# Substitutions in a minibinder against an NAD(P)H-dependent oxidoreductase

The surface we are looking at belongs to an NAD(P)H-dependent oxidoreductase from Flavobacteriaceae, and it consists mostly of loops, with a little helix and strand. A 68-residue minibinder covered it, chiefly with its first helix. Every structure and every effect on binding here was computed, and none was measured.

Target sequence: MKALIFNGSLDEESFRTSRRIAQFYADEFIKANLEVEQVHLSDYQIPIFQAKHMETPPQDVTRFIDAFRAADVMIWLTPLYHGGMTGVMKNALDWLELTSRDTPAYLTNKIIGFTCWSAGNQAMQGIQALDNVAKALRAWSLPYSIPISNMDLYINNEIADVYQKKMSMLAQLLIESKTR

Starting binder: DTKEFIKFIFLEMYESFLMDGVSFEEFEEEFEKFYKKVLKNFNLDEDQIEFAKELYEKFIEKYKKIKQ

Computed backbone of the complex, before any changes:
Amino acid sequence: MKALIFNGSLDEESFRTSRRIAQFYADEFIKANLEVEQVHLSDYQIPIFQAKHMETPPQDVTRFIDAFRAADVMIWLTPLYHGGMTGVMKNALDWLELTSRDTPAYLTNKIIGFTCWSAGNQAMQGIQALDNVAKALRAWSLPYSIPISNMDLYINNEIADVYQKKMSMLAQLLIESKTR
Amino acid sequence: DTKEFIKFIFLEMYESFLMDGVSFEEFEEEFEKFYKKVLKNFNLDEDQIEFAKELYEKFIEKYKKIKQ
Repeated sequence: MKALIFNGSLDEESFRTSRRIAQFYADEFIKANLEVEQVHLSDYQIPIFQAKHMETPPQDVTRFIDAFRAADVMIWLTPLYHGGMTGVMKNALDWLELTSRDTPAYLTNKIIGFTCWSAGNQAMQGIQALDNVAKALRAWSLPYSIPISNMDLYINNEIADVYQKKMSMLAQLLIESKTR
Repeated sequence: DTKEFIKFIFLEMYESFLMDGVSFEEFEEEFEKFYKKVLKNFNLDEDQIEFAKELYEKFIEKYKKIKQ
């Protein structure tokens, strides 16, 4: 079973929130003996999606799509940007149209969890936006997701225990989803 | 590196409020709450406290300029 951690932020530094959350999930999957791939959009040059460019996608688009094809379970991560996911994340997801003729098409039968963070209390909006896209791409979304308030995320340079427990539960649900 | 970590979490809070389109008045109120939580919940020495204060003041002024 292979897990994909999709970081919708362009953050590069390892102690940025998006990277710390991604690494926490990666460590949970590694402990469970899953293959793990982290996809950070800063590692990809993905142009603005246009249907006319689907016949000859850039190499980084193909690399991105192949990471999604290989995954059985996923976690999608985003900060809250204007009530939703980042623009770069939505753009990258639009390129998954290239998988419309796969067998199965799009993200059919894949299981996806979500984590969104914001300064305020509205991170659930980002989770709802991700859920809409995941379902449009025919994925199963977990009934459990994690809206985070950055106000309470860290205690003394560590992710707060309450969020660590929530993230461990989400990871465990994904691990168990394919072991039945 | 506590100072580098504080710098980035302050930046992330600033960016998040900016991307929510929050007014300066609401940002000032909420960012002050965050700053006080950092002082209370992090084991900071005197040098780190002064660094956090300088960051707090910097981001207050930066947000004010953008929203006014």

Let me walk you across the starting interface. The binder's first helix ran from the target's Phe15, Arg16 and Thr17, past Ala119, to Tyr81 and His82. Its second helix met target Met151 and Asp152, and the loop after it reached target Tyr154 and Asn156. Each variant was made from the best design so far, which I'll call the working design.

1. With F34K and N43Q, the binder was predicted to grip the target far worse. In the second helix, Phe34 had rested against target Met151. Lysine kept that contact and hydrogen-bonded to the backbone of target Ala119, which lost touch with binder Met13. In the loop, Gln43 only grazed target Asn156, where Asn43 had made a backbone hydrogen bond. A charge in a nonpolar spot may have been costly, but neither substitution was tested alone.

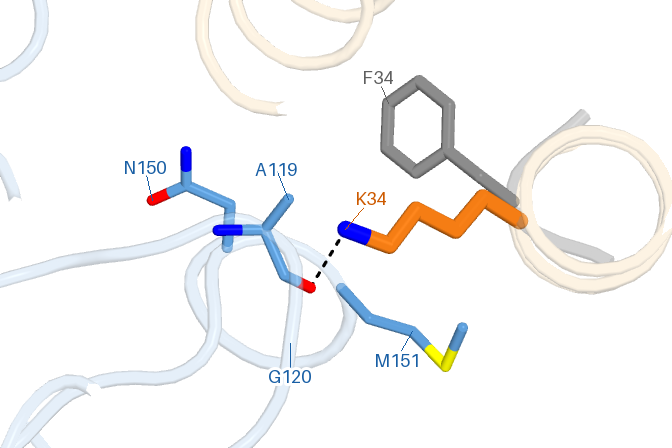
F34K, with the old side chain in gray, the new one in orange, and target Ala119, Gly120, Asn150 and Met151 in blue. These views use one predicted model apiece and draw its polar contacts as dashes; only those that persist from model to model count as bonds in the text.

2. Modelled binding after E12I was far worse than that of the working design. Glu12, in the first helix, had formed a salt bridge with target Arg16 and hydrogen bonds to the side chain and backbone of target Thr17. Isoleucine could not be placed reliably, but a hydrocarbon side chain can make none of those bonds, which probably explained the loss.

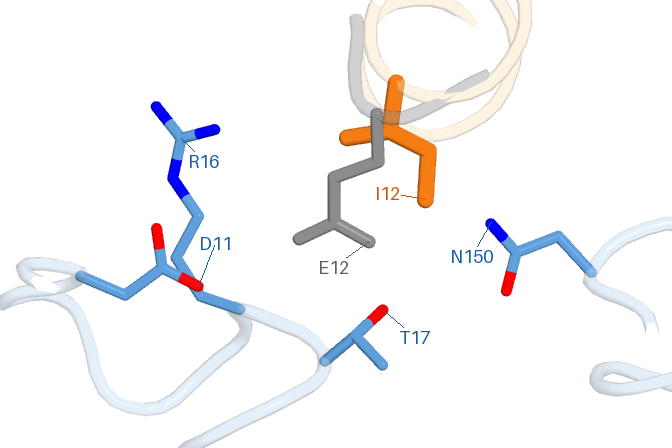
E12I beside target Asp11, Arg16, Thr17 and Asn150.

3. As for F42M, the binder was expected to hold about as tightly as before. Phe42, in the loop, had leaned on target Tyr154 and Asn156, whereas methionine found no lasting partner. Among other shifts, binder Phe8 picked up target Arg20 and Tyr154, so the lost ring either mattered little or was compensated for.

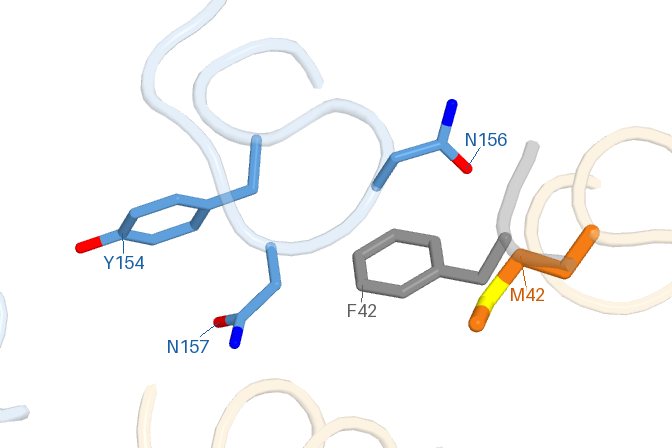
F42M with target Tyr154, Asn156 and Asn157.

4. In silico, E4F with F42Y left affinity about unchanged. Early in the first helix, Phe4 lay against target Phe15, as glutamate had. Tyr42 stayed on target Asn156 and hydrogen-bonded to the backbone of target Tyr154. That new bond brought the pair no evident net benefit.

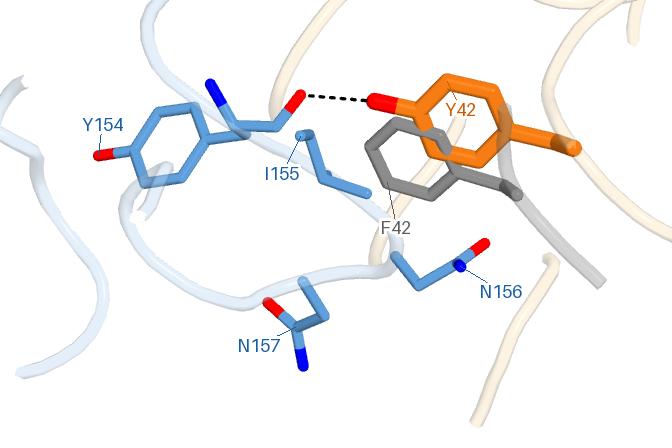
F42Y along target Tyr154, Ile155, Asn156 and Asn157.

5. F8R was flagged for a predicted loss of affinity. Phe8, in the first helix, had packed against target Phe15 and Arg16. Arginine made a salt bridge with target Glu13 instead, but brought its positive charge close to Arg16. Repulsion and lost packing plausibly outweighed the new ion pair.

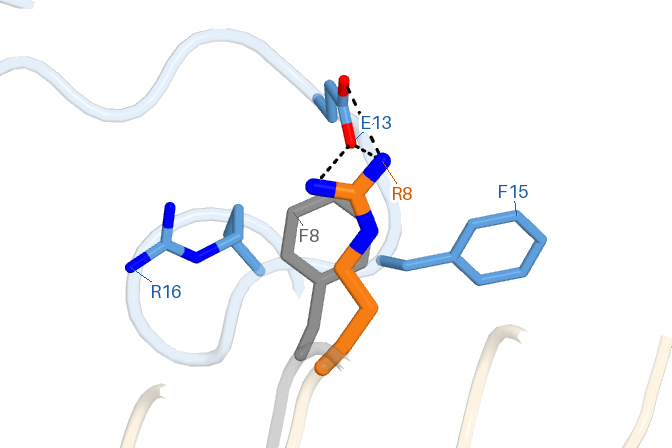
F8R near target Glu13, Phe15 and Arg16.

6. In the presence of E15L, computed binding appeared diminished. The first helix's Glu15 had paired with target Arg16, while leucine made no persistent contact. Further along, binder Met19 lost its backbone-to-backbone hydrogen bond with target His82. With both changes in play, we cannot pin the result on the salt bridge.

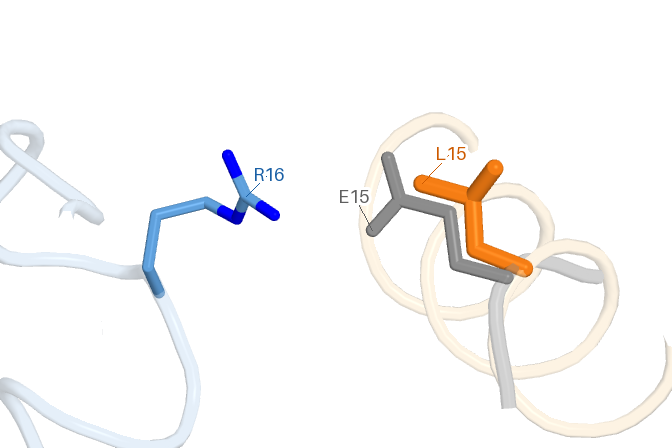
E15L and target Arg16.

7. With N43T, the predicted grip stayed about the same. Threonine preserved the loop's backbone hydrogen bond to target Asn156 and replaced asparagine's packing there with a side-chain hydrogen bond. It looked like an even exchange between small polar residues.

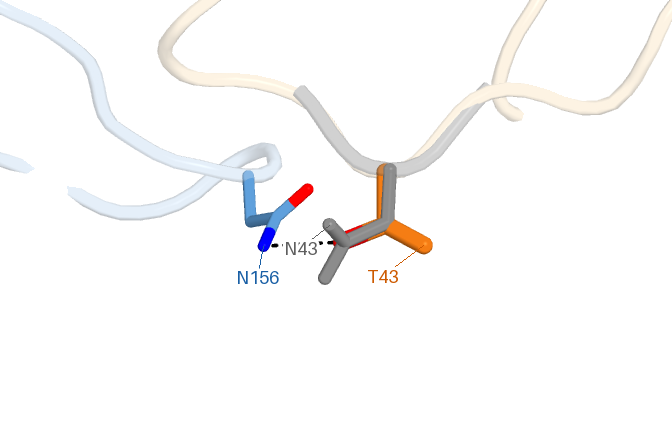
N43T and target Asn156.

8. After E4L and E12Q, modelled binding fell below that of the working design. Leu4 only brushed target Phe15. Gln12 still hydrogen-bonded to target Thr17, but lacked glutamate's bond to that residue's backbone and its salt bridge to target Arg16. Binder Glu15 let go of Arg16 too. The missing charge was a reasonable suspect, though Leu4 may have contributed.

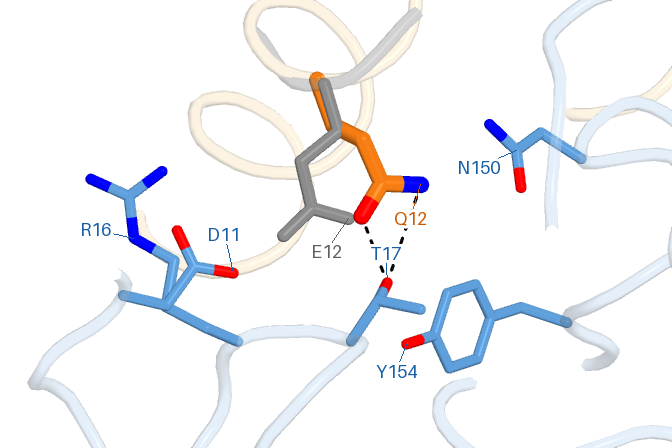
E12Q among target Asp11, Arg16, Thr17, Asn150 and Tyr154.

9. Turning to F42L, the binder was predicted to bind much like the working design. Leucine left target Tyr154 and scarcely reached Asn156, and contacts elsewhere shifted just as they had with methionine. Again, the loop's aromatic ring seemed dispensable.

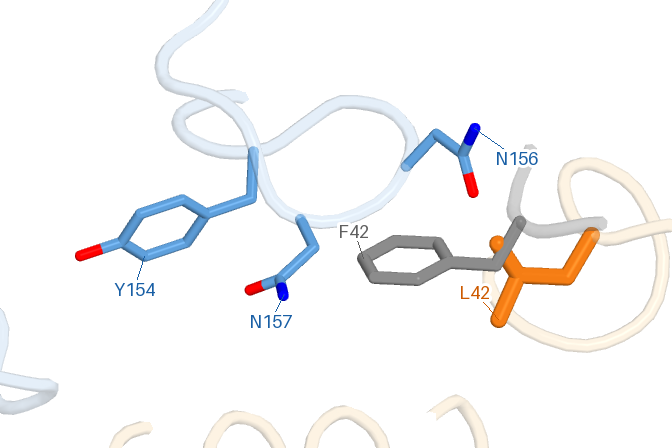
F42L with target Tyr154, Asn156 and Asn157.

10. By computation, S16W was expected to lower affinity. Ser16, in the first helix, had sat against target Ala119 and hydrogen-bonded to its backbone. Tryptophan spread over target Thr17, Pro79, Trp117, Ala119 and Asn150, but that bond disappeared, as did the backbone pairing of binder Met19 with target His82. The bulky ring may have kept the helix from seating properly.

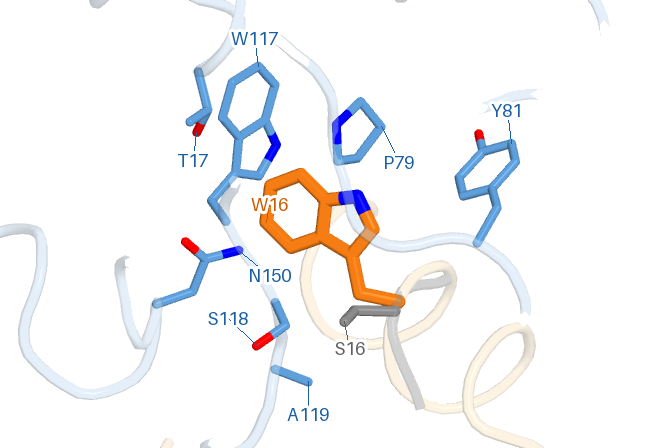
S16W amid target Thr17, Pro79, Trp117, Ala119 and Asn150.

11. For E12Y, the prediction signalled a large loss of affinity. Tyrosine touched target Thr17 and hydrogen-bonded to target Trp117 and Asn150, but gave up glutamate's bonds to Arg16 and Thr17. Binder Met13 and Ser16 also lost interactions with target Ala119. The new partners apparently could not replace the old ones.

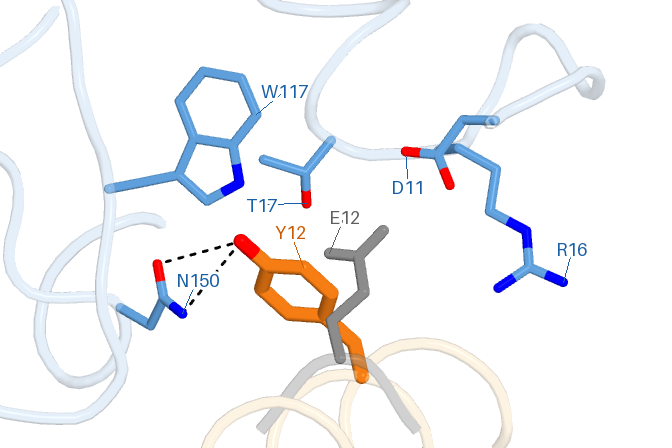
E12Y with target Asp11, Arg16, Thr17, Trp117 and Asn150.

12. With F5W and M19H present, predicted binding appeared weaker. At opposite ends of the first helix, both kept the earlier contacts: Trp5 with target Arg20, Tyr154 and Asn157, and His19 with target Tyr81 and His82. Trp5 even added hydrogen bonds to target Asn156 and Asn157. There were losses elsewhere, including binder Ser16's bond to target Ala119, but the contacts gave no clear explanation.

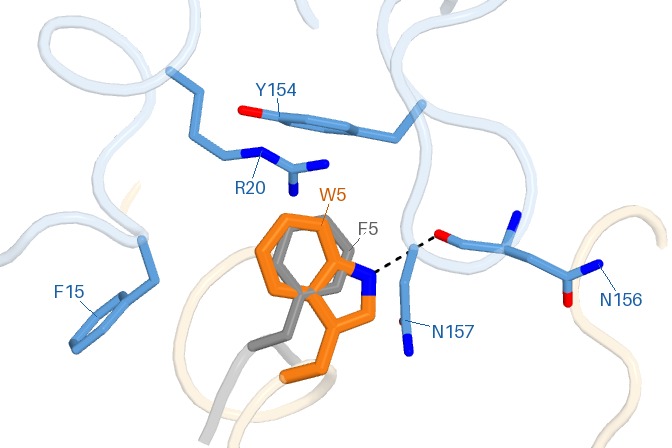
F5W among target Phe15, Arg20, Tyr154, Asn156 and Asn157.

13. With E4R, the modelled binder gripped about as well as before. Arginine kept glutamate's contact with target Phe15 and added a salt bridge to target Glu13, while the bridge from binder Glu15 to target Arg16 dropped out. Perhaps these offset each other, or neither mattered much. The starting binder was still the working design.

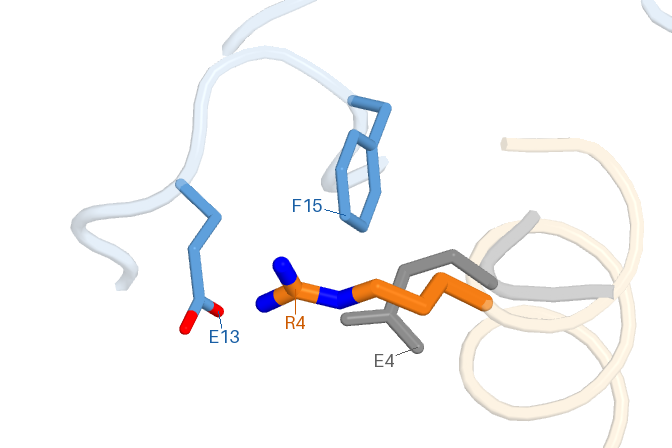
E4R beside target Glu13 and Phe15.

14. Predicted binding after F42Q was better than that of the working design. Where phenylalanine had simply packed, glutamine hydrogen-bonded to the backbone of target Tyr154 and Asn156 and lay against Ile155, although binder Asn43 lost its own bond to Asn156. An amide can both donate and accept hydrogen bonds, so it probably matched this stretch of backbone better than methionine, leucine or tyrosine had. F42Q was carried forward.

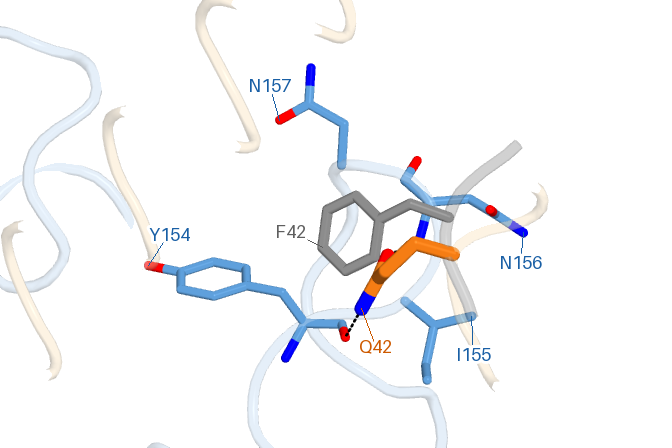
F42Q along target Tyr154, Ile155, Asn156 and Asn157.

15. As for F8M, made on that background, the binder was predicted to hold more tightly. Phenylalanine had touched target Phe15 and Arg16, and methionine stayed on Arg16. Some distance away, binder Asn41 and Gln42 gained hydrogen bonds to the backbone of target Asn156 and Asn157, respectively. A flexible, uncharged side chain may have let the binder settle without the repulsion that arginine brought. F8M joined the working design.

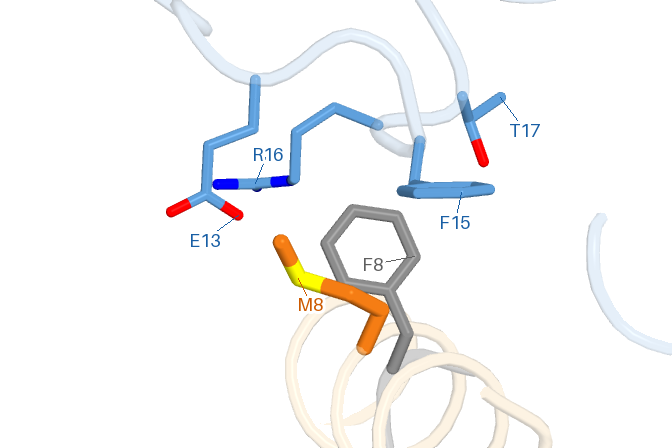
F8M near target Glu13, Phe15, Arg16 and Thr17.

16. In silico, M13V with K36Q raised the expected affinity. In the first helix, Val13 kept methionine's contacts with target Asn150 and Met151 but not Ala119. Binder Ser16 now reached target Ser118, and binder Phe17 reached Met151, while Glu15's salt bridge to target Arg16 was lost. Position 36, in the second helix, had no stable target contact before or after. The smaller valine may have let its neighbors close in, but its effect was not isolated. Both substitutions were kept.

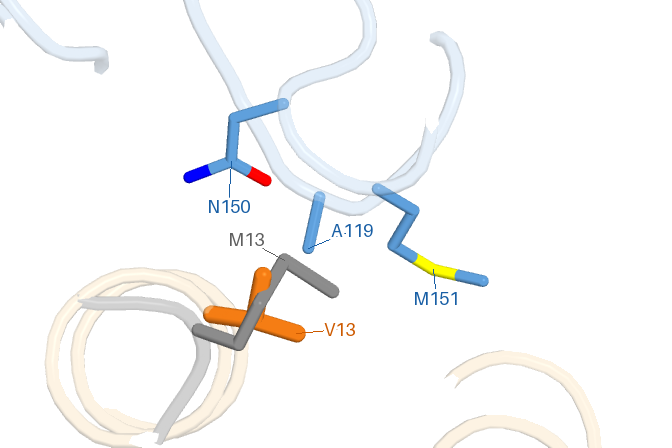
M13V with target Ala119, Asn150 and Met151.

17. E12N was flagged for a large predicted drop in affinity from this working design. The shorter, neutral asparagine only skimmed target Thr17 and Asn150, making neither glutamate's salt bridge to target Arg16 nor its hydrogen bonds to Thr17. Both reach and charge seemed to matter, and Glu12 stayed.

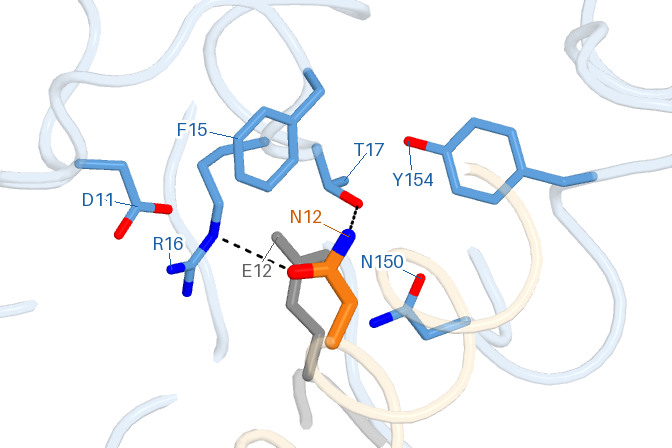
E12N among target Asp11, Arg16, Thr17 and Asn150.

The best design therefore carried F8M, M13V, K36Q and F42Q. It was predicted to bind far better than the starting binder, and its interface was modelled with confidence.

Final binder: DTKEFIKMIFLEVYESFLMDGVSFEEFEEEFEKFYQKVLKNQNLDEDQIEFAKELYEKFIEKYKKIKQ

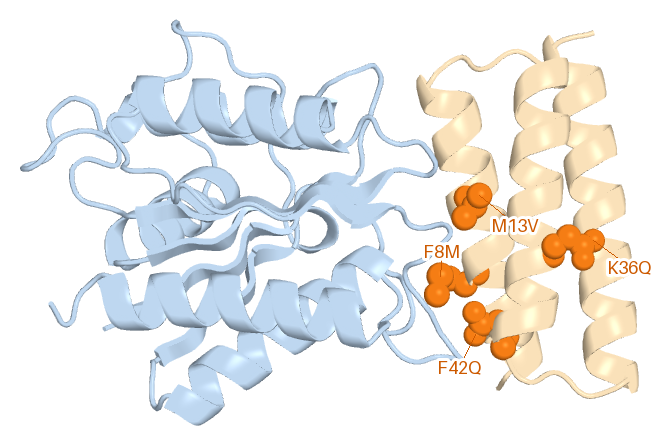
The whole final complex, with the target in pale blue, the binder in pale orange, and side chains that differ from the start as orange spheres.

So what did this target want? Above all, the predictions favored glutamate at binder position 12, bonded to target Arg16 and Thr17; every variant that replaced it fared worse. They favored glutamine at 42, along the backbone of target Tyr154 to Asn157, and a nonpolar side chain at 8, with methionine ahead of phenylalanine. Near target Ala119 they preferred a small serine at 16. Nonpolar Val13, Phe17 and Phe34 covered target Met151, though valine was tested only together with Gln36. Binder Phe5 and Ile9 on target Tyr154, and Met19 at target Tyr81 and His82, extended the interface, while positions 4 and 43 tolerated some change.

The predictions argued against a positive charge at 8, a bulky ring at 16 and leucine at 15. Less certainly, because they came in pairs, they disfavored lysine at 34 with glutamine at 43, and tryptophan at 5 with histidine at 19. On this surface, extra contacts alone were a poor guide to predicted binding, especially when they displaced well-placed polar bonds.